The starting design is a 63-residue minibinder that lays the side chains of four β-strands against an NADH pyrophosphatase from Bacteroidota.

Target: MKKTYQGKEQVMDFFSKFSFCPSCGSADFEINNEKSKRCKACGFVYYLNASAAVAAFILNEKKELLVCRRKKDPAKGTLDLPGGFVDNYETAEEALKREIMEELQLEVENPTYLFSLPNEYEYSNLLIPTLDLFFLCQIKKDLIPIPSDDVEDCFYVPLEKIQLELFGLKSVKKAVEIFLREQIGKKCQNI

Starting binder: GRYVLSIETLKAKDKNGNDITIYLFLRKDKSDNPNEEIFTLIIYIKYADGSIESQKIKIRVPK

This is the structural model for those sequences.
Amino acid sequence: MKKTYQGKEQVMDFFSKFSFCPSCGSADFEINNEKSKRCKACGFVYYLNASAAVAAFILNEKKELLVCRRKKDPAKGTLDLPGGFVDNYETAEEALKREIMEELQLEVENPTYLFSLPNEYEYSNLLIPTLDLFFLCQIKKDLIPIPSDDVEDCFYVPLEKIQLELFGLKSVKKAVEIFLREQIGKKCQNI
Amino acid sequence: GRYVLSIETLKAKDKNGNDITIYLFLRKDKSDNPNEEIFTLIIYIKYADGSIESQKIKIRVPK
């Protein structure tokens, strides 16, 4: 059985809400392939693309990870990384800097891309595919994060004390797991 | 600021005898009063079904 069969069902379900061509209003707006619909009347084609999101790993001088406490549902009160969706016409790095300023009142420097993970986000009875991009970020020495916007609180945790089970979002939990594994590998190499 | 002084894990039972895990994060906060220290205790409770609840308690300690 193909691993992508679940994704096919999701795409088919997503497009079930789009019965009419948004360009001309024709009912001849049909599945074109597993990723798109095409209007046979006017030729309009719409592709379902993953929405981009960013998140930051921020370490202090002691190599402790900044974690955030979620202010809102889903998973209110659980641990999270600071970040959010990429707005139209901005780079991932611009989105990261904007989100970190909004959520923590911090100016980040030298964001370094680490890895990405696919995710699914439920909104308006749709399962919206996302691509979550994870960065390592530096902040200026001695700055103190000030939680605001969607962040209720934040604090630094030593990497060896991180409890993965306290992260409420699956993509973030997986990302932290990957990040910690990379840090353990570095420690072993330096011995 | 914003670092955690202590992290503790405790085991307990719910009303039905199922295991629960309690995670405690203790953080020292800034105080405007020089005769006291302020701490925030951040509590996470993981239930047997995997659900998580959390709360925070502010603690004022006289010097």
């Amino acid at each position: 059985m193909k691993k992508t069969y679940q994704g096919k069902e999701q795409v088919m379900d997503f497009f079930s809400k789009f019965s009419f061509c948004p360009s001309c209003g024709s009912a001849d707006f049909e599945i074109n392939n597993e990723k798109s619909k095409r209007c046979k009347a006017c030729g309009f084609v719409y592709y379902l693309n993953a929405s981009a999101a960013v998140a930051a790993f921020i370490l202090n001088e002691k190599k402790e990870l900044l974690v955030c406490r979620r202010k809102k549902d889903p998973a209110k009160g659980t641990l999270d990384l600071p970040g959010g969706f990429v707005d139209n016409y901005e780079t991932a790095e611009e989105a990261l800097k904007r989100e970190i300023m909004e959520e923590l009142q911090l100016e980040v420097e030298n964001p370094t891309y680490l890895f990405s993970l696919p995710n699914e986000y439920e909104y308006s009875n749709l399962l919206i595919p996302t691509l979550d991009l994870f960065f390592l970020c530096q902040i200026k020495k001695d700055l103190i994060p000030i939680p605001s916007d969607d962040v209720e609180d934040c604090f630094y945790v030593p990497l060896e004390k991180i409890q993965l089970e306290l992260f409420g979002l699956k993509s973030v939990k997986k990302a932290v797991e990957i990040f910690l594994r990379e840090q353990i590998g570095k420690k072993c190499q330096n011995i | 600021g914003r670092y955690v002084l202590s992290i503790e894990t405790l085991k307990a039972k719910d009303k039905n005898g199922n295991d629960i895990t309690i995670y405690l994060f203790l953080r020292k906060d800034k105080s405007d009063n020089p005769n006291e220290e302020i701490f925030t205790l951040i509590i996470y409770i993981k239930y047997a079904d995997g659900s998580i609840e959390s709360q925070k308690i502010k603690i004022r300690v006289p010097k």

The binder's first strand pairs with the target's backbone at Tyr156. Its Phe25, Ile42 and Tyr44 cover a hydrophobic patch formed by the target's Leu79, Phe155 and Leu166, while its Arg2, Arg27 and Lys56 converge on the target's Asp153. All structures and outcomes here are computed rather than measured. Each variant is built on the best design so far, the template, and compared with it. Residues numbered above 63 always belong to the target.

Relative to the template, the variant carrying T9K and F25Y is predicted to bind far worse. Thr9, on the first strand, has no steady contact, and Phe25, on the second, rests on Phe155 and Leu166. The variant cannot be placed reliably, and the old contacts do not explain so large a drop.

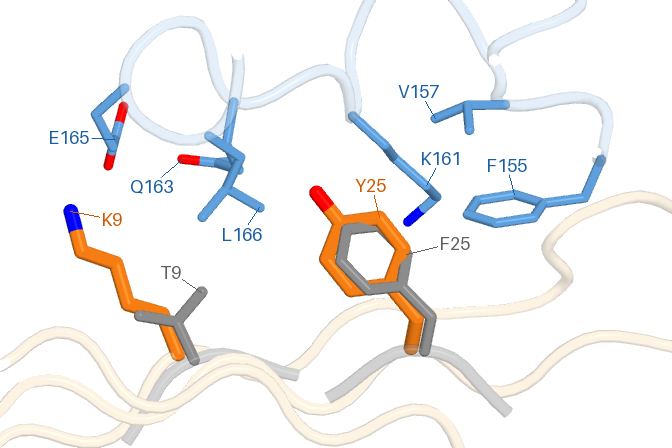
F25Y and T9K near the target's Phe155, Glu165 and Leu166, with old side chains gray, new ones orange and target residues blue. In every panel, a dashed line is a polar contact in that particular model; the discussion ignores those that don't recur across predictions.

G1P with K56L is predicted to weaken binding. Gly1 only grazes Ile144 and Tyr156, but Lys56, on the fourth strand, forms salt bridges with Glu152 and Asp153. No convincing pose emerges. Leucine cannot pair with those carboxylates, a plausible cost, though the proline may contribute.

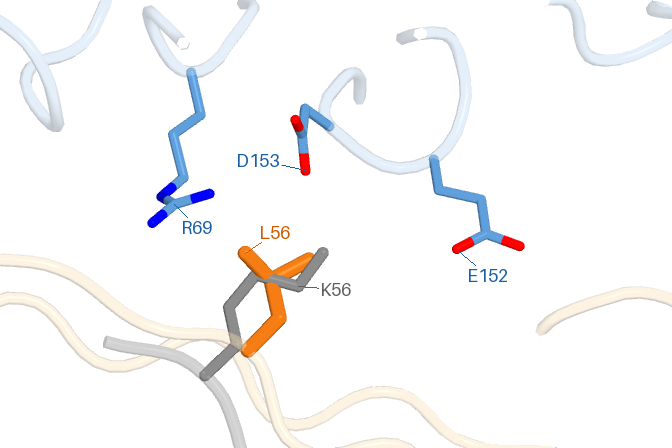
K56L beside the target's Arg69, Glu152 and Asp153.

After Y23E and I52Y, predicted binding falls sharply. Tyr23 lies across Gln163, Glu165 and Leu166 and hydrogen-bonds to Glu165, while Ile52 touches Leu166. The variant's placement is uncertain, but glutamate would replace a ring with a negative charge beside Glu165, and tyrosine may be too bulky at 52.

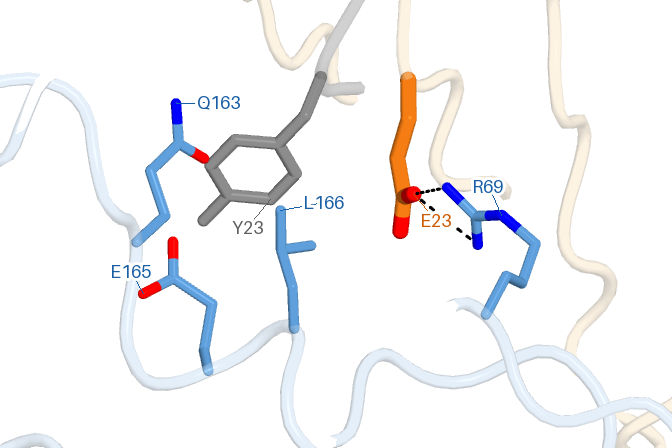
Y23E with the target's Gln163, Glu165 and Leu166.

The R2M and R27H variant is expected to bind worse than the template. Both arginines pair with Asp153, and Arg2 also runs along Pro145, Pro147 and Cys154, hydrogen-bonding to the target's backbone. No trustworthy pose is found. Methionine and a mostly neutral histidine would presumably leave this acidic site poorly matched.

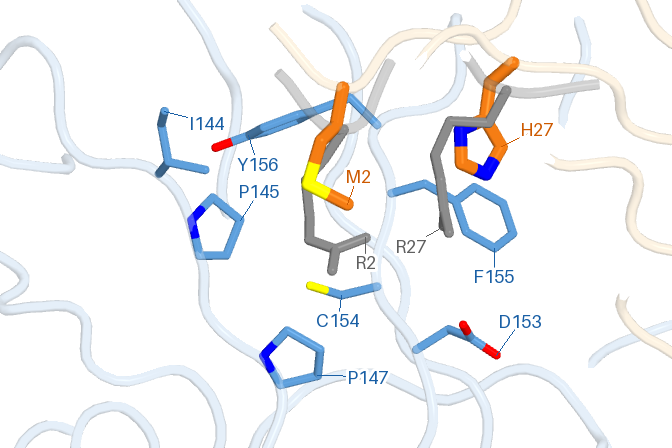
R2M and R27H around the target's Pro145, Pro147, Asp153 and Cys154.

Together, I7K, F25I and S54T are predicted to weaken binding greatly, and the pose becomes unreliable. Ile7 leans on Lys161, so a lysine there could be repelled. Isoleucine at 25 removes a ring from the hydrophobic patch, and threonine adds a methyl where Ser54 hydrogen-bonds to Arg69. Any of these could be responsible.

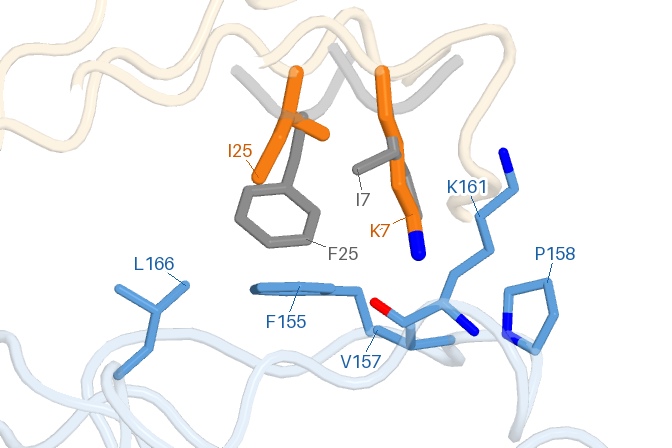
I7K and F25I, laid onto the earlier design's pose, near the target's Phe155, Lys161 and Leu166.

With F25Y and Y44F, predicted binding improves. Tyr25 keeps the packing on Phe155 and Leu166 and adds a hydrogen bond to Gln163. On the third strand, Phe44 gives up the tyrosine's hydrogen bond to the Gly77 backbone, but now meets Arg69 and Phe155 as well as Leu79 and Leu166. Elsewhere, Thr9 reaches Gln163, while Lys46 leaves Glu165 and Lys56 leaves Glu152. The ring at 44 may seat better without its hydroxyl, which could also be why Tyr25 is now tolerated. This variant becomes the template.

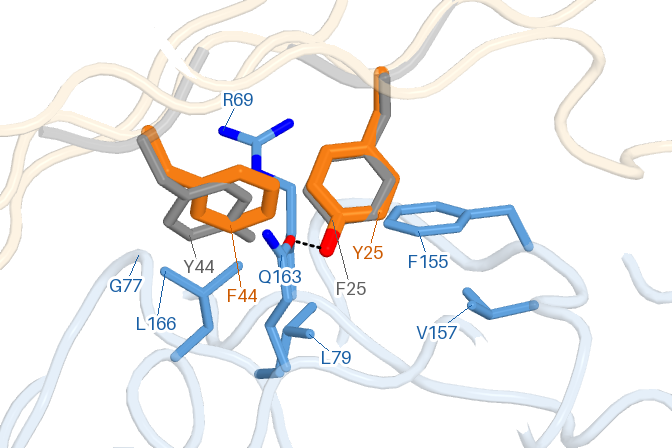
Y44F and F25Y among the target's Arg69, Leu79, Phe155, Gln163 and Leu166.

Against that template, the combination of I7F, T9K and F39Y is predicted to bind better. Phe7 spans Lys161 and Gln163, where isoleucine reached only Lys161. Lys9 trades threonine's hydrogen bond to Gln163 for a salt bridge with Glu165, and position 39 makes no steady contact before or after. Val4 gains Val157 and Pro158, although Tyr25 lets go of Gln163 and Leu166. Broader coverage by the first strand may explain the gain, and all three substitutions are carried forward. The template now holds both T9K and F25Y, so their earlier effect evidently depends on context.

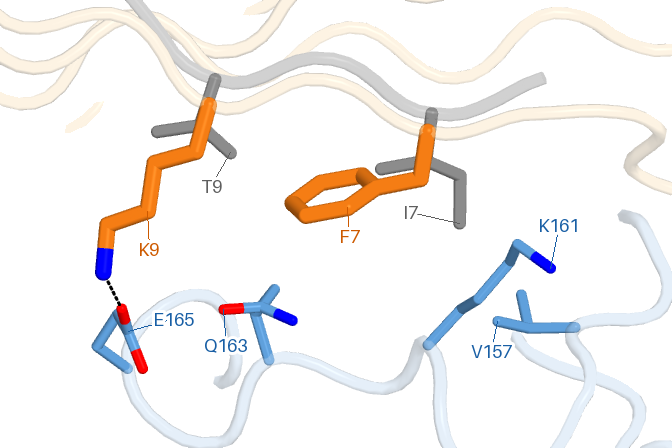
I7F and T9K facing the target's Lys161, Gln163 and Glu165.

R27N with F44Y is predicted to weaken binding severely, and leaves no dependable pose. Asparagine cannot reproduce Arg27's salt bridge to Asp153 and is short for its contact with Phe155. The returning hydroxyl at 44 might also disturb the packing among Arg69, Leu79, Phe155 and Leu166.

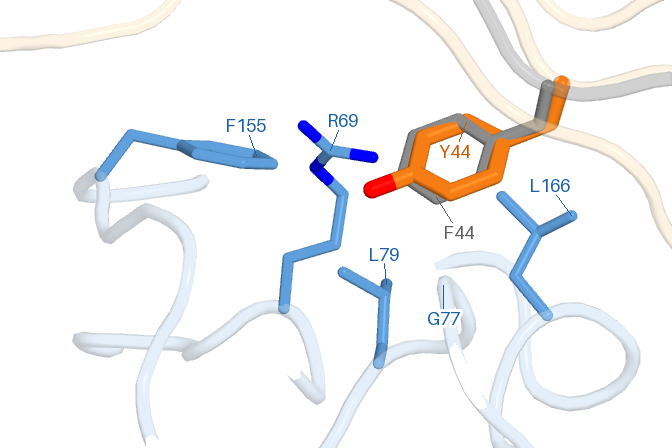
F44Y with the target's Arg69, Gly77, Leu79, Phe155 and Leu166.

After F7K and R27F, modelled binding is much reduced, and the binder docks differently. Lys7 leaves the Lys161 and Gln163 site to hydrogen-bond with the Lys76 backbone, and Phe27 lands on Glu165 and Leu166 instead of Asp153 and Phe155. Losing a ring and a salt bridge together seems to undo the original fit.

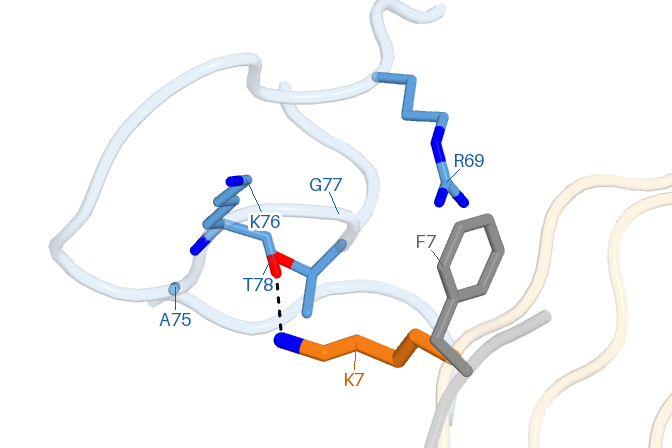
F7K near the target's Lys76, Gly77 and Thr78, with the old binder laid onto the new pose.

Relative to the template, A12G with K58E is expected to bind better. Neither position, on the first and fourth strands respectively, has a steady target contact before or after. The one difference seen is that Lys56 no longer sits close to the like-charged Arg69. That relief may help, but the contacts explain little. This variant becomes the template.

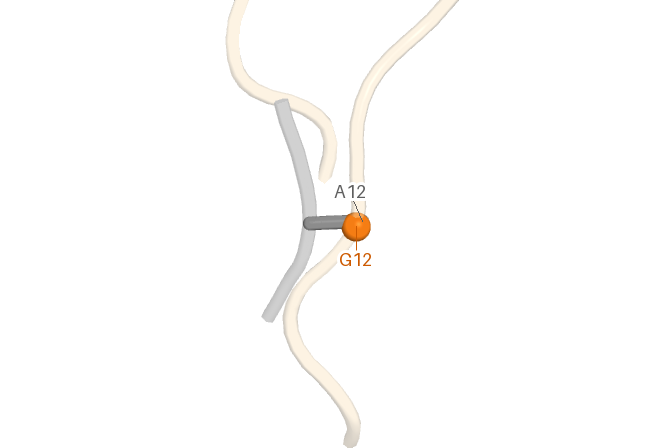
A12G, with no target residue close enough to be drawn.

F7Y with R27L is predicted to weaken binding substantially. Tyr7 keeps the ring's contacts and adds a hydrogen bond to Gln163. Leu27 still touches Phe155 but loses the Asp153 salt bridge, while Arg2 slips off Pro147 and Cys154, and Tyr25 off Lys161. The missing charge is the likelier cause, since each earlier replacement of Arg27 also accompanies a drop.

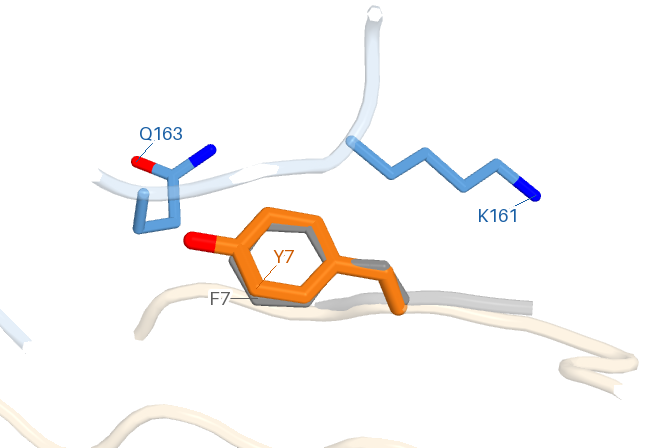
F7Y against the target's Lys161 and Gln163.

With F7Y and F44N, predicted binding drops steeply, and no pose can be trusted. Tyrosine at 7 preserved its local contacts in the previous variant, so suspicion falls mainly on Asn44. This small polar side chain would leave Leu79, Phe155 and Leu166 poorly covered.

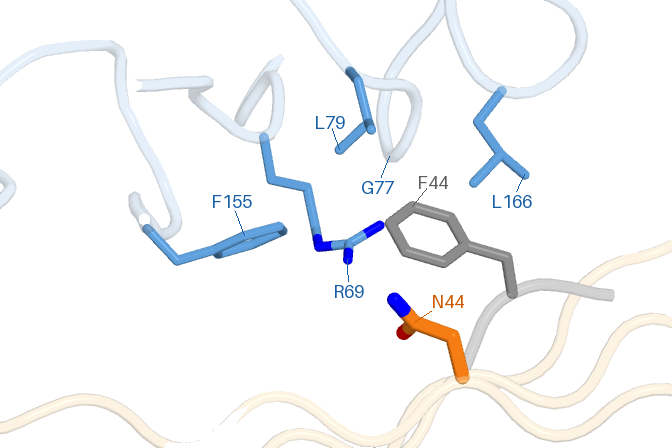
F44N amid the target's Arg69, Leu79, Phe155 and Leu166.

The V4G, F7M and S54D variant is predicted to bind far worse than the template. Val4 packs against Phe155, Val157 and Pro158 and pairs with the Tyr156 backbone, whereas Gly4 loses all this and merely brushes Glu64. Met7 still meets Lys161 and Gln163. Asp54 exchanges serine's hydrogen bonds to Arg69 and the Gly77 backbone for a salt bridge with Arg69. Phe44 also loses Phe155, and Lys56 again approaches Arg69. The new ion pair apparently cannot offset a loosened first strand.

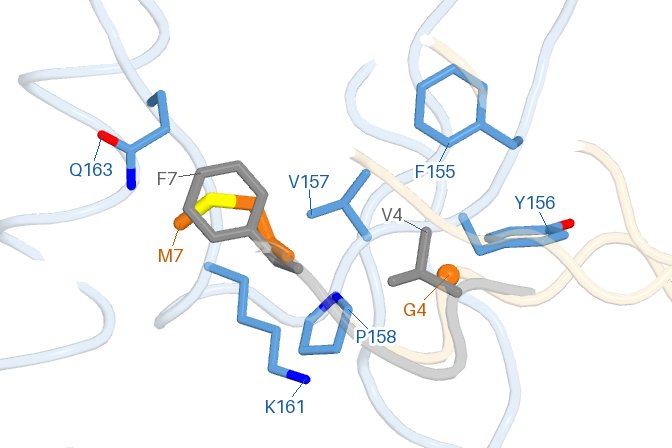
V4G and F7M along the target's Phe155, Tyr156, Val157, Pro158 and Lys161.

Y25F, F44M and K56L together are predicted to weaken binding greatly, with no settled pose. Tyr25 here lies on Phe155, Val157 and Lys161 and hydrogen-bonds to the Lys161 backbone, which calls for its hydroxyl. Methionine replaces a rigid ring on the hydrophobic patch, and Leu56 cannot pair with Asp153. Their shares cannot be separated.

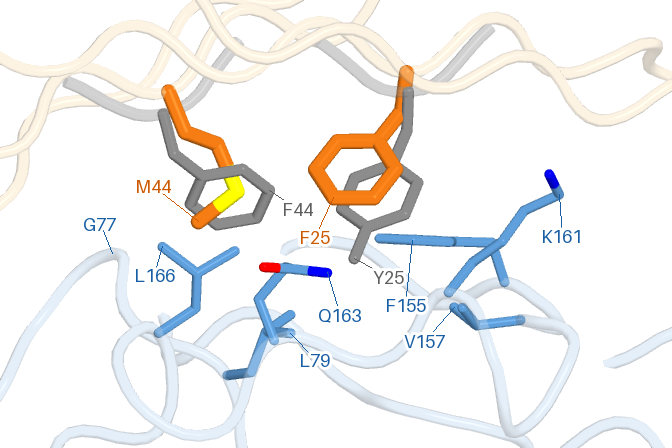
Y25F and F44M, laid onto the earlier design's pose, near the target's Leu79, Phe155, Lys161 and Leu166.

After F7I and I52Q, expected binding is far lower, and the placement is again doubtful. Isoleucine at 7 previously reached Lys161 but not Gln163. Glutamine would put a polar amide where Ile52 rests on Thr78 and Leu166, so both substitutions may cost packing.

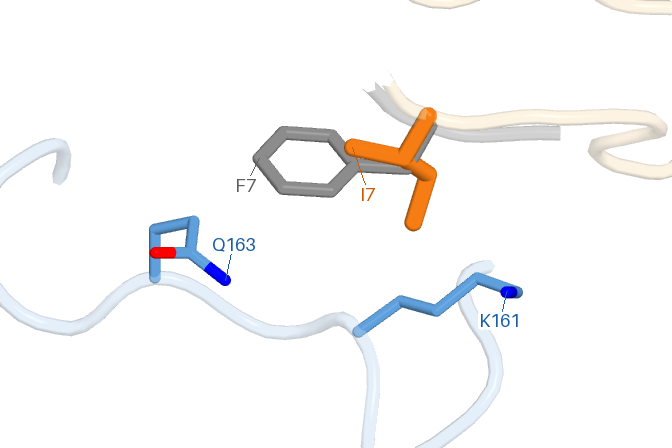
F7I, laid onto the earlier design's pose, beside the target's Lys161 and Gln163.

The best design overall carries I7F, T9K, A12G, F25Y, F39Y, Y44F and K58E. It is predicted to bind far better than the start, with a confidently modelled interface.

Final binder: GRYVLSFEKLKGKDKNGNDITIYLYLRKDKSDNPNEEIYTLIIFIKYADGSIESQKIEIRVPK

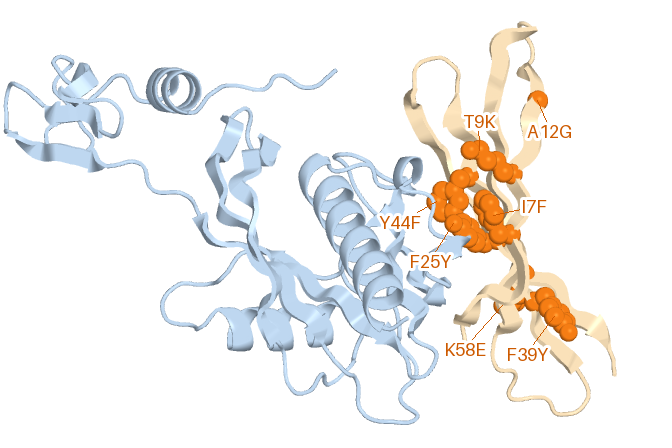
The whole final complex, with the target pale blue, the binder pale orange and side chains that differ from the start as orange spheres.

No substitution was tested alone, so the preferences are inferred from combinations. On the target's hydrophobic patch of Leu79, Phe155 and Leu166, the predictions favor phenylalanine at binder position 44, supported by isoleucines at 42 and 52 and tyrosines at 23 and 25. Along the first strand, they favor Val4 pairing with Tyr156, Phe7 across Lys161 and Gln163, and Lys9 opposite Glu165. The target's Asp153 appears to want positive partners at 2, 27 and 56, and its Arg69 is suited by a small hydroxyl side chain at 54. The predictions disfavor removing those positive charges, putting polar amides at 44 or 52, cutting Val4 back to glycine, or setting like charges together, as with lysine at 7 or glutamate at 23.